A phenylalanine on one helix of the target, a TPR repeat protein from Shewanella, offers its ring to a 94-residue minibinder made of two helices and a long loop. All structures and binding effects here are computational estimates that only experiments could confirm.

Target: MQLNGDEMENWQQLMNSGNQHFKEAAWLDAQYCYQQAVSLIENEWSHQLSDRELLFAWIAGMHNLAHLYESQHQSEMALHYLKHAHKQVQTLSADDSVCAEVRSSAFNSLSLTIPPLLDFAKRHPICDDCVSALEDTAASLGGQSSALH

Starting binder: SKKEIKRKLKKEFDKLFDEIIEKYKDIIADANNDDDDDGDDYSSGPGYFNFDFNSSSDGGTSSFIDVFDKIVNFLPDLIAELLALLRLLLSLES

Computed backbone of the complex, before any changes:
């Protein structure tokens, strides 16, 4: 689906449109809207890494896409988006090339990326990738105190 | 015994595992279901974050940011404890 002449929508409008299409089971339209919203968020975020609201919006988009794929019984694609969101946030939280504010915001956002992986693992009891993601995070935090807070 | 310690740790891990999921879902569900006059028989929401991403500038209802802040402030200690339990369980498997 292509939006011609009216591609003035911001990412907030695209997220809302995606949600409406999701309610209607219009899966391809929902997917397009969420993907376009994520693309706009990523572009804006690349210029403002310290903007935690854009990080939250990005996570919301990734998780809405994961849920969309799982609703279509595409559990591998759903897991891909959950893992990707978590991996990116964990990597950012440990990235010495960004300022401490960005690292702290990403570290706190692990509270947003971990529970959906736990929930996915509960629905899919043999989820080796969920276990590996948790093990990697546990290993990373085991060497760190709560000094970042 | 090592097996008894592992069993107790697994039990605590599973309890905390479920608690984190439940609290997370409760926060999300409260944000998604502001309409008290719904009357639906089923609770399956349409999207994972089915917020109105655009309207919080108008009405003074909670933005999705307020919801995510709630999660970020509420869950970190529980998640840290879950991960610590996982590390202990992994150390007992080798």
């Amino acid at each position: 689906m292509q939006l011609n002449g009216d591609e003035m929508e911001n990412w907030q409008q695209l997220m809302n449109s995606g949600n409406q299409h999701f309610k209607e089971a219009a899966w391809l339209d929902a997917q397009y809207c969420y993907q376009q919203a994520v693309s706009l968020i990523e572009n804006e975020w690349s210029h403002q890494l310290s903007d935690r609201e854009l990080l939250f919006a990005w996570i919301a988009g990734m998780h809405n896409l994961a849920h969309l794929y799982e609703s279509q019984h595409q559990s591998e694609m759903a897991l891909h988006y959950l893992k990707h969101a978590h991996k990116q946030v964990q990597t950012l939280s440990a990235d010495d090339s960004v300022c401490a504010e960005v690292r702290s915001s990403a570290f706190n956002s692990l509270s947003l990326t971990i529970p959906p992986l736990l929930d996915f693992a509960k629905r899919h009891p043999i989820c080796d990738d969920c276990v590996s993601a948790l093990e990697d995070t546990a290993a990373s935090l085991g060497g760190q105190s709560s000094a970042l807070h | 015994s090592k097996k008894e310690i592992k069993r107790k740790l697994k039990k605590e891990f599973d309890k905390l595992f479920d608690e984190i999921i439940e609290k997370y879902k409760d926060i999300i569900a409260d944000a998604n279901n502001d309409d008290d006059d719904d009357g639906d028989d089923y609770s399956s929401g349409p999207g994972y974050f089915n917020f109105d991403f655009n309207s919080s500038s108008d009405g003074g209802t909670s933005s999705f940011i307020d919801v995510f802040d709630k999660i970020v402030n509420f869950l970190p200690d529980l998640i840290a404890e879950l991960l610590a339990l996982l590390r202990l369980l992994l150390s007992l498997e080798s």

That phenylalanine is F56. Each trial mutates the best binder so far, the incumbent, and is judged against it. Mutated positions are the binder's, and the residues they touch are the target's.

Problem. In helix 2, D69 forms a salt bridge with R52, and L90 rests on E135. Is D69E+L90A predicted to bind worse?

Solution. No, better, and it becomes the incumbent. E69 keeps the bridge and also reaches F56, while A90 has no steady contact. The glutamate's extra methylene may help, though either mutation could be responsible.

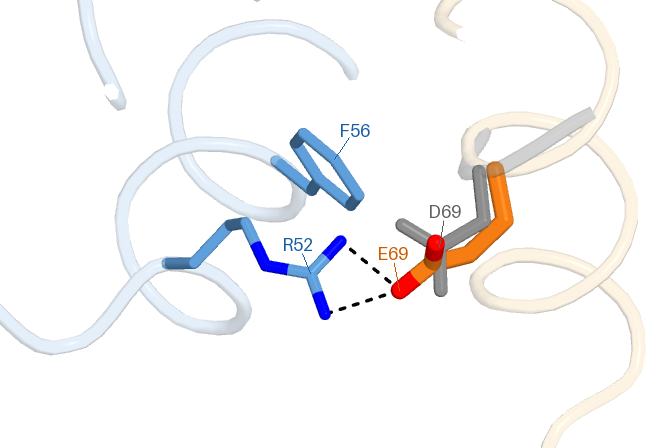
D69E with R52 and F56, with the old side chain gray, the new one orange and target residues blue. These views use one predicted model apiece and draw its polar contacts as dashes; the description keeps to bonds found in a majority of the models.

Problem. V72 sits against F56, N108 and L112; R87 lies on A138 and G142, hydrogen-bonding to the A138 backbone. Does V72Y+R87T improve predicted binding?

Solution. No, it makes it worse. Y72 spreads toward R52, S105 and S109 but leaves L112, and T87 disengages. The ring may be too bulky, or the arginine may be missed.

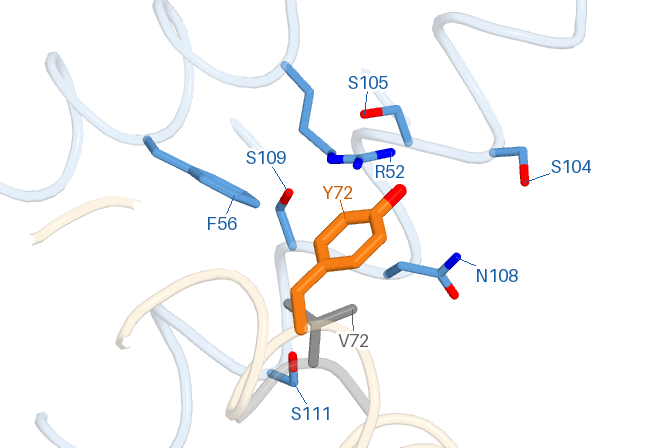
V72Y with R52, F56, N108 and S109.

Problem. In the loop, P46 touches A66, H67 and L82, while V72 meets F56, N108 and L112. Would P46E+V72I hurt the modelled grip?

Solution. No, it should hold steady, so the incumbent stays. E46 trades packing for a backbone hydrogen bond to H67. I72 keeps valine's partners, as suits a similar branched hydrocarbon.

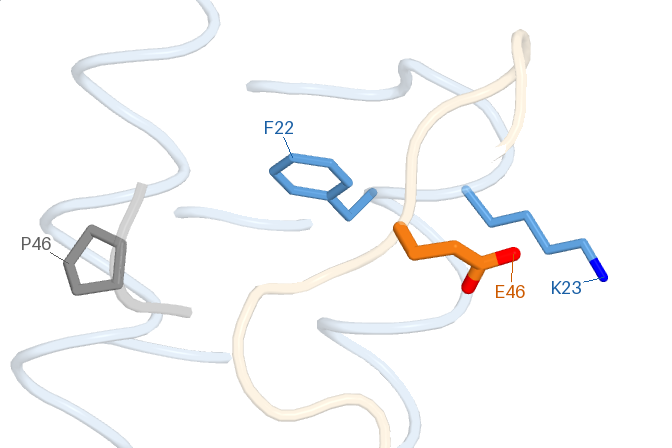
P46E with F22 and K23, the old binder laid onto the new pose.

Problem. In helix 2, F68 covers F56, A60 and L112, and I79 meets S111, I114 and P115. Would F68L+I79V be expected to lose grip?

Solution. Yes, a great deal. L68 falls short of A60, and V79 keeps only I114. Both smaller side chains probably leave hydrophobic surface poorly covered.

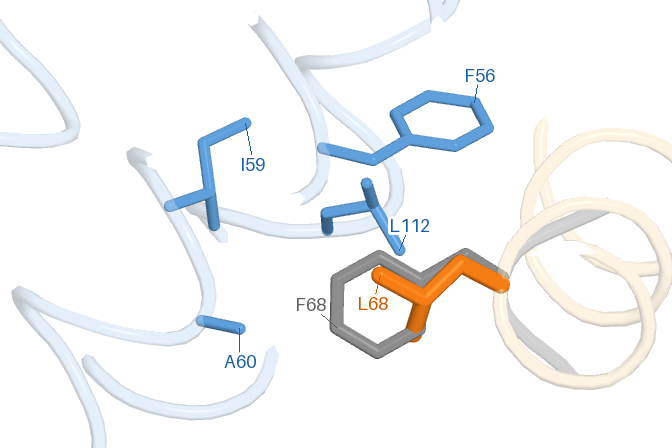
F68L with F56, I59, A60 and L112.

Problem. K25 in helix 1 pairs its charge with D119, and N50 in the loop grazes K23. Does K25Q+N50W weaken or strengthen predicted binding?

Solution. It weakens it. Q25 makes a hydrogen bond to D119, and W50 lies against N19 and K23. The added packing may not repay the lost salt bridge.

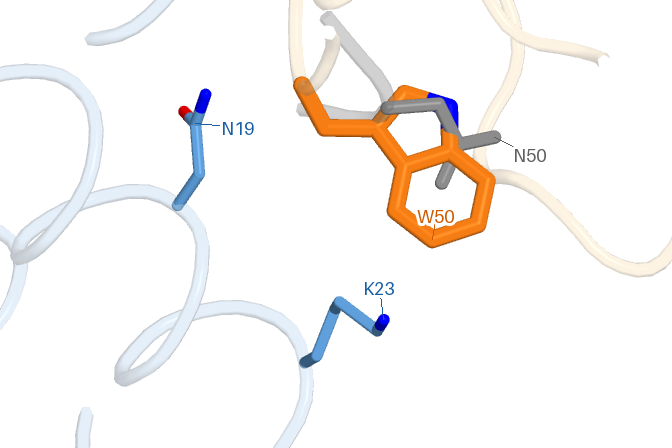
N50W with N19 and K23.

Problem. Loop residue Y48 packs against A60 and H63, hydrogen-bonds to H63, and binds N19 and N64 through backbone hydrogen bonds. L75 in helix 2 brushes S111 and P115. Going by the prediction, would we regret ordering Y48E+L75E?

Solution. Probably; binding is far worse, and the model cannot place the binder reliably. With no contacts to read, we can only suspect the cost of putting carboxylates against largely uncharged surface.

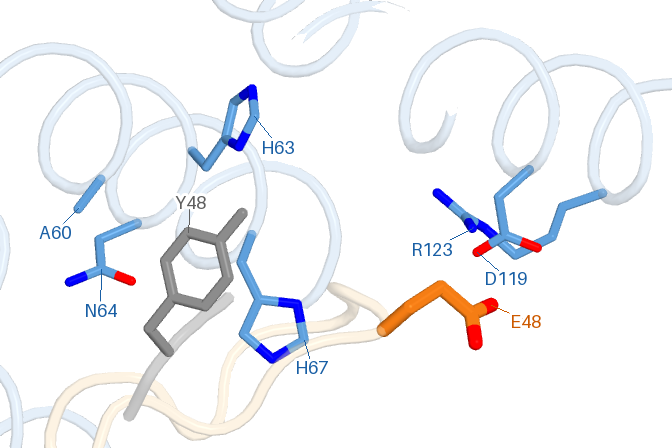
Y48E with A60, H63, N64 and H67, the variant laid onto the earlier design's pose.

Problem. Loop residue S43 skims H67, and V72 contacts F56, N108 and L112. Is S43A+V72L going to bind worse in the model?

Solution. No, about equally, and the incumbent stands. A43 has no lasting contact. L72 gives up N108 but keeps F56 and L112, apparently the partners that matter more.

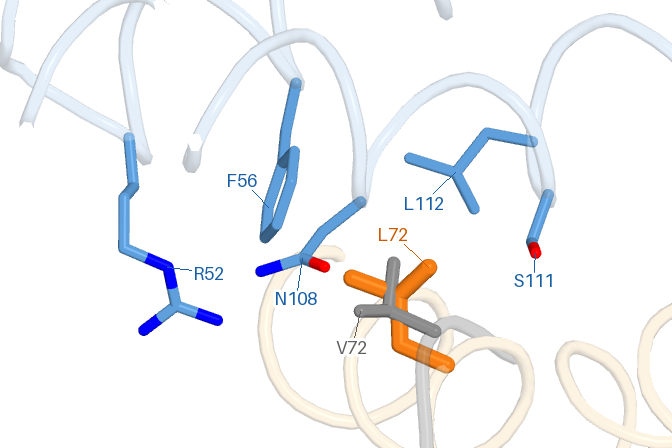
V72L with F56, N108 and L112.

Problem. I21 in helix 1 lies against L118, D119 and K122, and F68 against F56, A60 and L112. Does I21Y+F68V improve computed binding?

Solution. No, it worsens it. Y21 leaves L118 and K122 for P115 and a hydrogen bond to D119, and V68 misses A60. The binder's I20 packing and K25 salt bridge also go, suggesting that helix 1 sits less snugly.

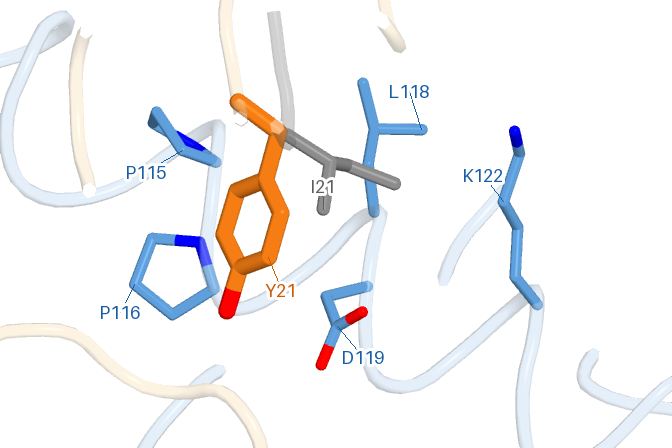
I21Y with P115, L118, D119 and K122.

Problem. Y24 in helix 1 covers P115 and P116, and L83 in helix 2 touches A138 and L141. Would Y24I+L83F hurt the predicted grip?

Solution. Yes, severely. I24 keeps only P115. F83 adds I114, L134 and T137, but the binder shifts, and its I20 and I21 leave L118. Aromatic rings pack well on prolines, so losing the tyrosine may be costly; the new ring may also act as a wedge.

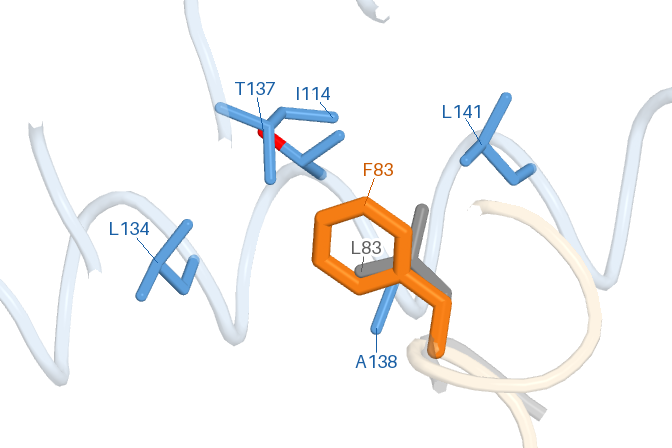
L83F with I114, L134, T137, A138 and L141.

Problem. I21 meets L118, D119 and K122, while the Y48 ring rests on A60 and H63. If I21M+Y48G were made, would it be expected to lose grip?

Solution. Yes, it would loosen. M21 touches P115 and D119 but not L118, and G48 loses its hydrogen bonds to N19 and N64. Glycine may leave the loop too flexible, or methionine may seat helix 1 poorly.

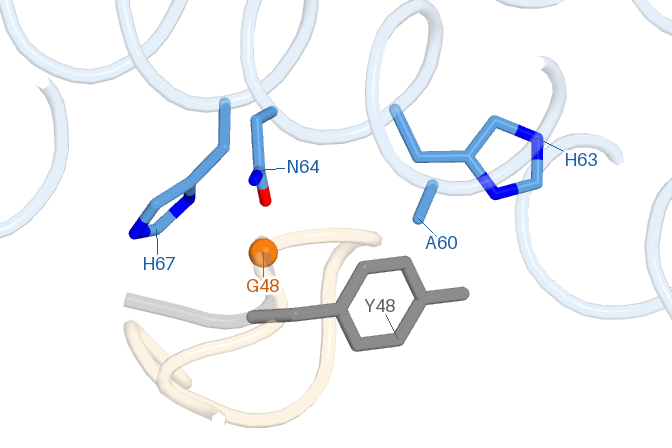
Y48G with A60, H63, N64 and H67.

Problem. Y48 engages N19, A60, H63 and N64, and N50 is only just within reach of K23. Does Y48L+N50E weaken or strengthen modelled binding?

Solution. Neither; it is steady, and the incumbent remains. E50 finds no regular partner. L48 loses the ring's contacts but keeps the backbone hydrogen bonds to N19 and N64, which may matter more than the ring.

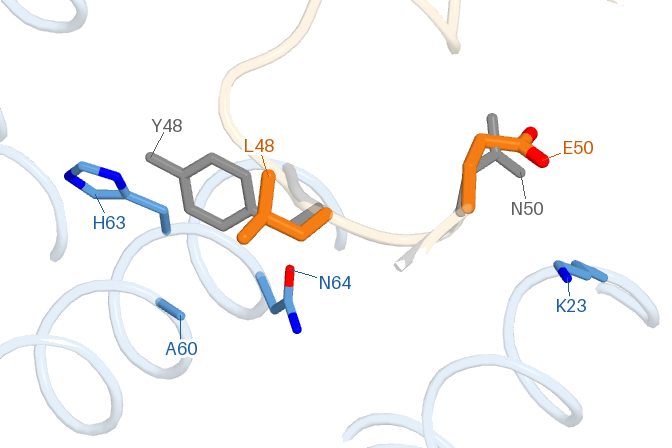
Y48L+N50E with K23, A60, H63 and N64.

Problem. In helix 2, F64 nestles against W11, F56 and A57, and F68 against F56, A60 and L112. Is F64D+F68Y an order we would regret, on predicted binding?

Solution. Probably, since binding gets worse. Y68 adds I59 and a hydrogen bond to H63, but D64 holds nothing and the binder moves. A small charged group is likely a poor cover for that aromatic patch.

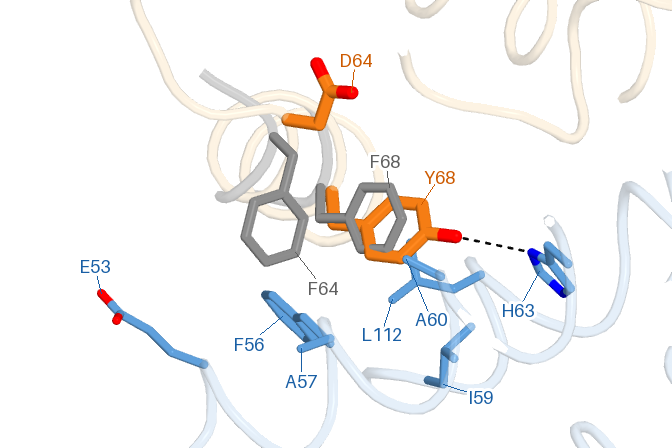
F64D+F68Y with F56, A57, I59, A60 and H63.

Problem. I21 packs with L118, D119 and K122, and P46 with A66, H67 and L82. Is I21S+P46G predicted to bind worse?

Solution. Yes, worse. S21 offers only a hydrogen bond to D119, and G46 makes just glancing contacts. Once again a replacement for I21 loses L118, a plausible cause, though a floppier loop could contribute.

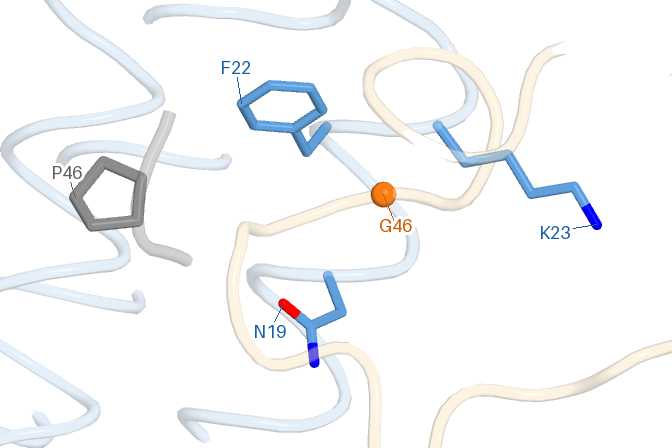
P46G with N19, F22 and K23, the old binder laid onto the new pose.

Problem. Y24 lies over P115 and P116, and Y48 is tied to N19, H63 and N64. Does Y24T+Y48L improve expected binding?

Solution. No, it makes it far worse. T24 hardly reaches P115, and L48 relocates to P115, P116 and D119, while the binder's K25 loses its salt bridge. Since Y48L was tolerated alongside N50E, suspicion falls on losing the Y24 ring.

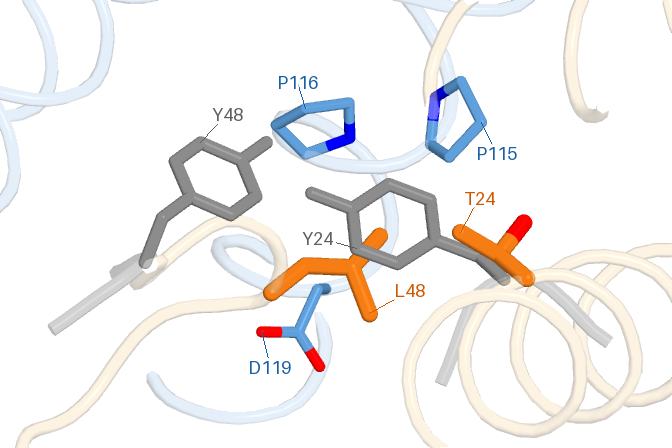
Y24T+Y48L with P115, P116 and D119, the old binder laid onto the new pose.

Problem. F17 in helix 1 touches L118. Loop residue F49 packs against N19, F22, K23 and H67, with backbone hydrogen bonds to N19 and K23. Would F17A+F49N hurt the computed grip?

Solution. No, it would improve it, and this becomes the incumbent. A17 still touches L118. N49 keeps the backbone bonds and F22, adding hydrogen bonds to N19, Y34 and H67. An amide, both donor and acceptor, plausibly suits this polar pocket, though neither mutation is tried alone.

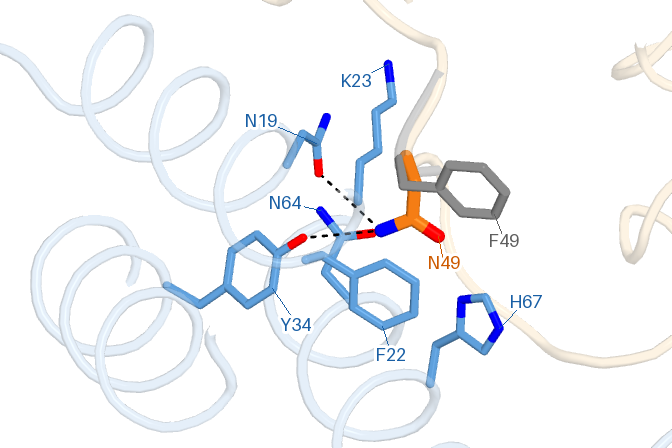
F49N with N19, F22, K23, Y34 and H67.

Problem. In helix 2, L75 lightly touches S111 and P115, and L82 leans on L118. Would L75D+L82A be predicted to lose grip?

Solution. Yes, badly. Neither new residue holds the target. Uncovering L118 may hurt, but both trials that put an acid at 75 fare very poorly, hinting that this leucine matters more than its faint contacts suggest.

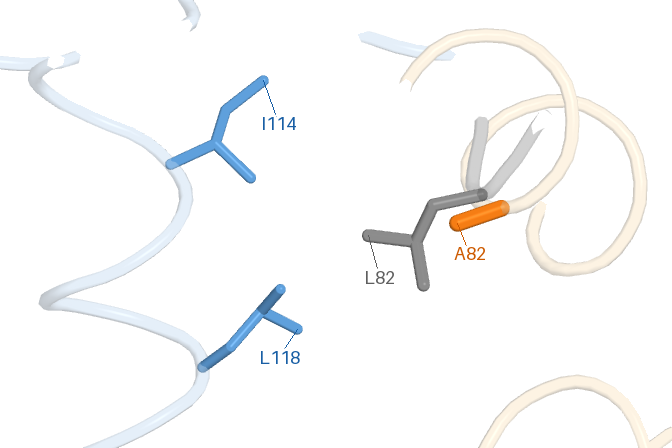
L82A with I114 and L118.

Problem. V72 rests on F56, N108 and L112, while E93, near the binder's end, has no steady partner. Does V72I+E93H weaken or strengthen predicted binding?

Solution. Neither, so the incumbent is kept. I72 again matches valine's contacts, and H93 stays unengaged, which likely explains the indifference.

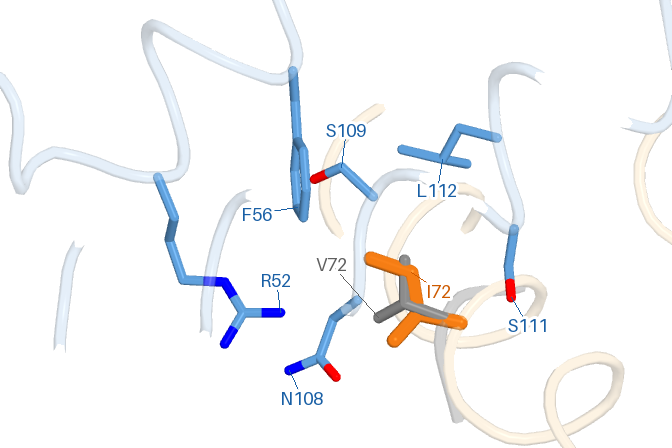
V72I with F56, N108 and L112.

Problem. Loop residue G45 skirts H67, E70 and R123, and E93 holds nothing. Judging by modelled binding, would we regret ordering G45A+E93H?

Solution. Not really; binding is about unchanged, and the incumbent stays. A45 packs against A66 and E70, with backbone hydrogen bonds to H67 and E70, while H93 remains free. The binder's P46 loses its hold on A66 and its bond to H67, so the changes may cancel.

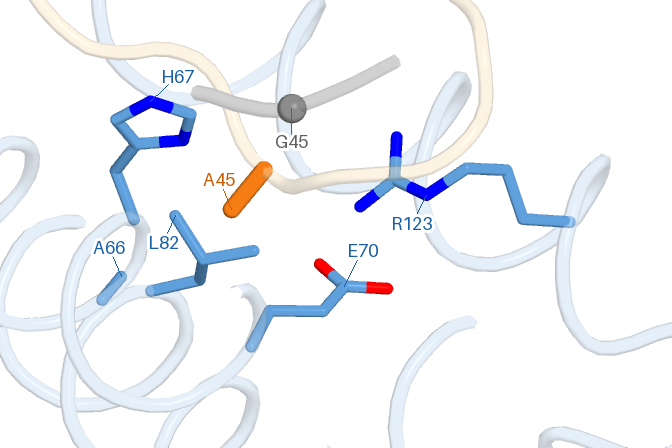
G45A with A66, H67 and E70.

The best design overall is D69E+L90A+F17A+F49N, with a confidently modelled interface and better predicted binding than the start.

Final binder: SKKEIKRKLKKEFDKLADEIIEKYKDIIADANNDDDDDGDDYSSGPGYNNFDFNSSSDGGTSSFIDVFEKIVNFLPDLIAELLALLRLLASLES

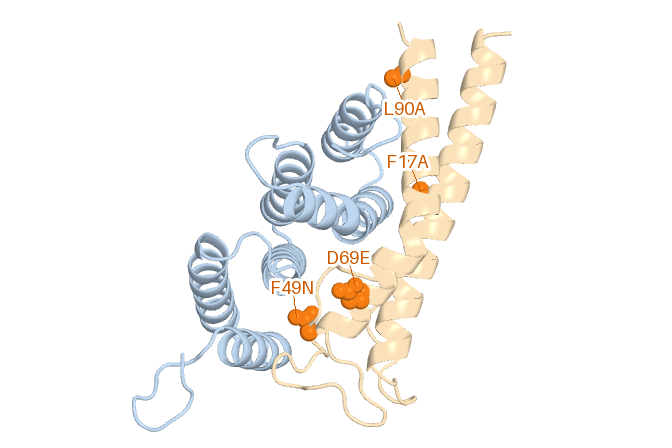
The final complex, with the target pale blue, the binder pale orange and the side chains that differ from the start as orange spheres.

So what does this target want? With mutations always paired, individual preferences remain inferences. Around the target's F56 and L112, the predictions favor binder phenylalanines at 64 and 68, a modest aliphatic residue at 72, and a glutamate at 69 to meet R52. Along the target's I114 to K122, they favor the binder's I21, Y24, I79 and L82 for packing, with K25 opposite D119. In the binder's loop, they favor an amide at 49 and backbone hydrogen bonds from 48 to the target's N19 and N64. They argue against acids at binder positions 64 and 75, larger rings at 21, 72 and 83, and shrinking the side chains that cover the target's F56, P115 and P116.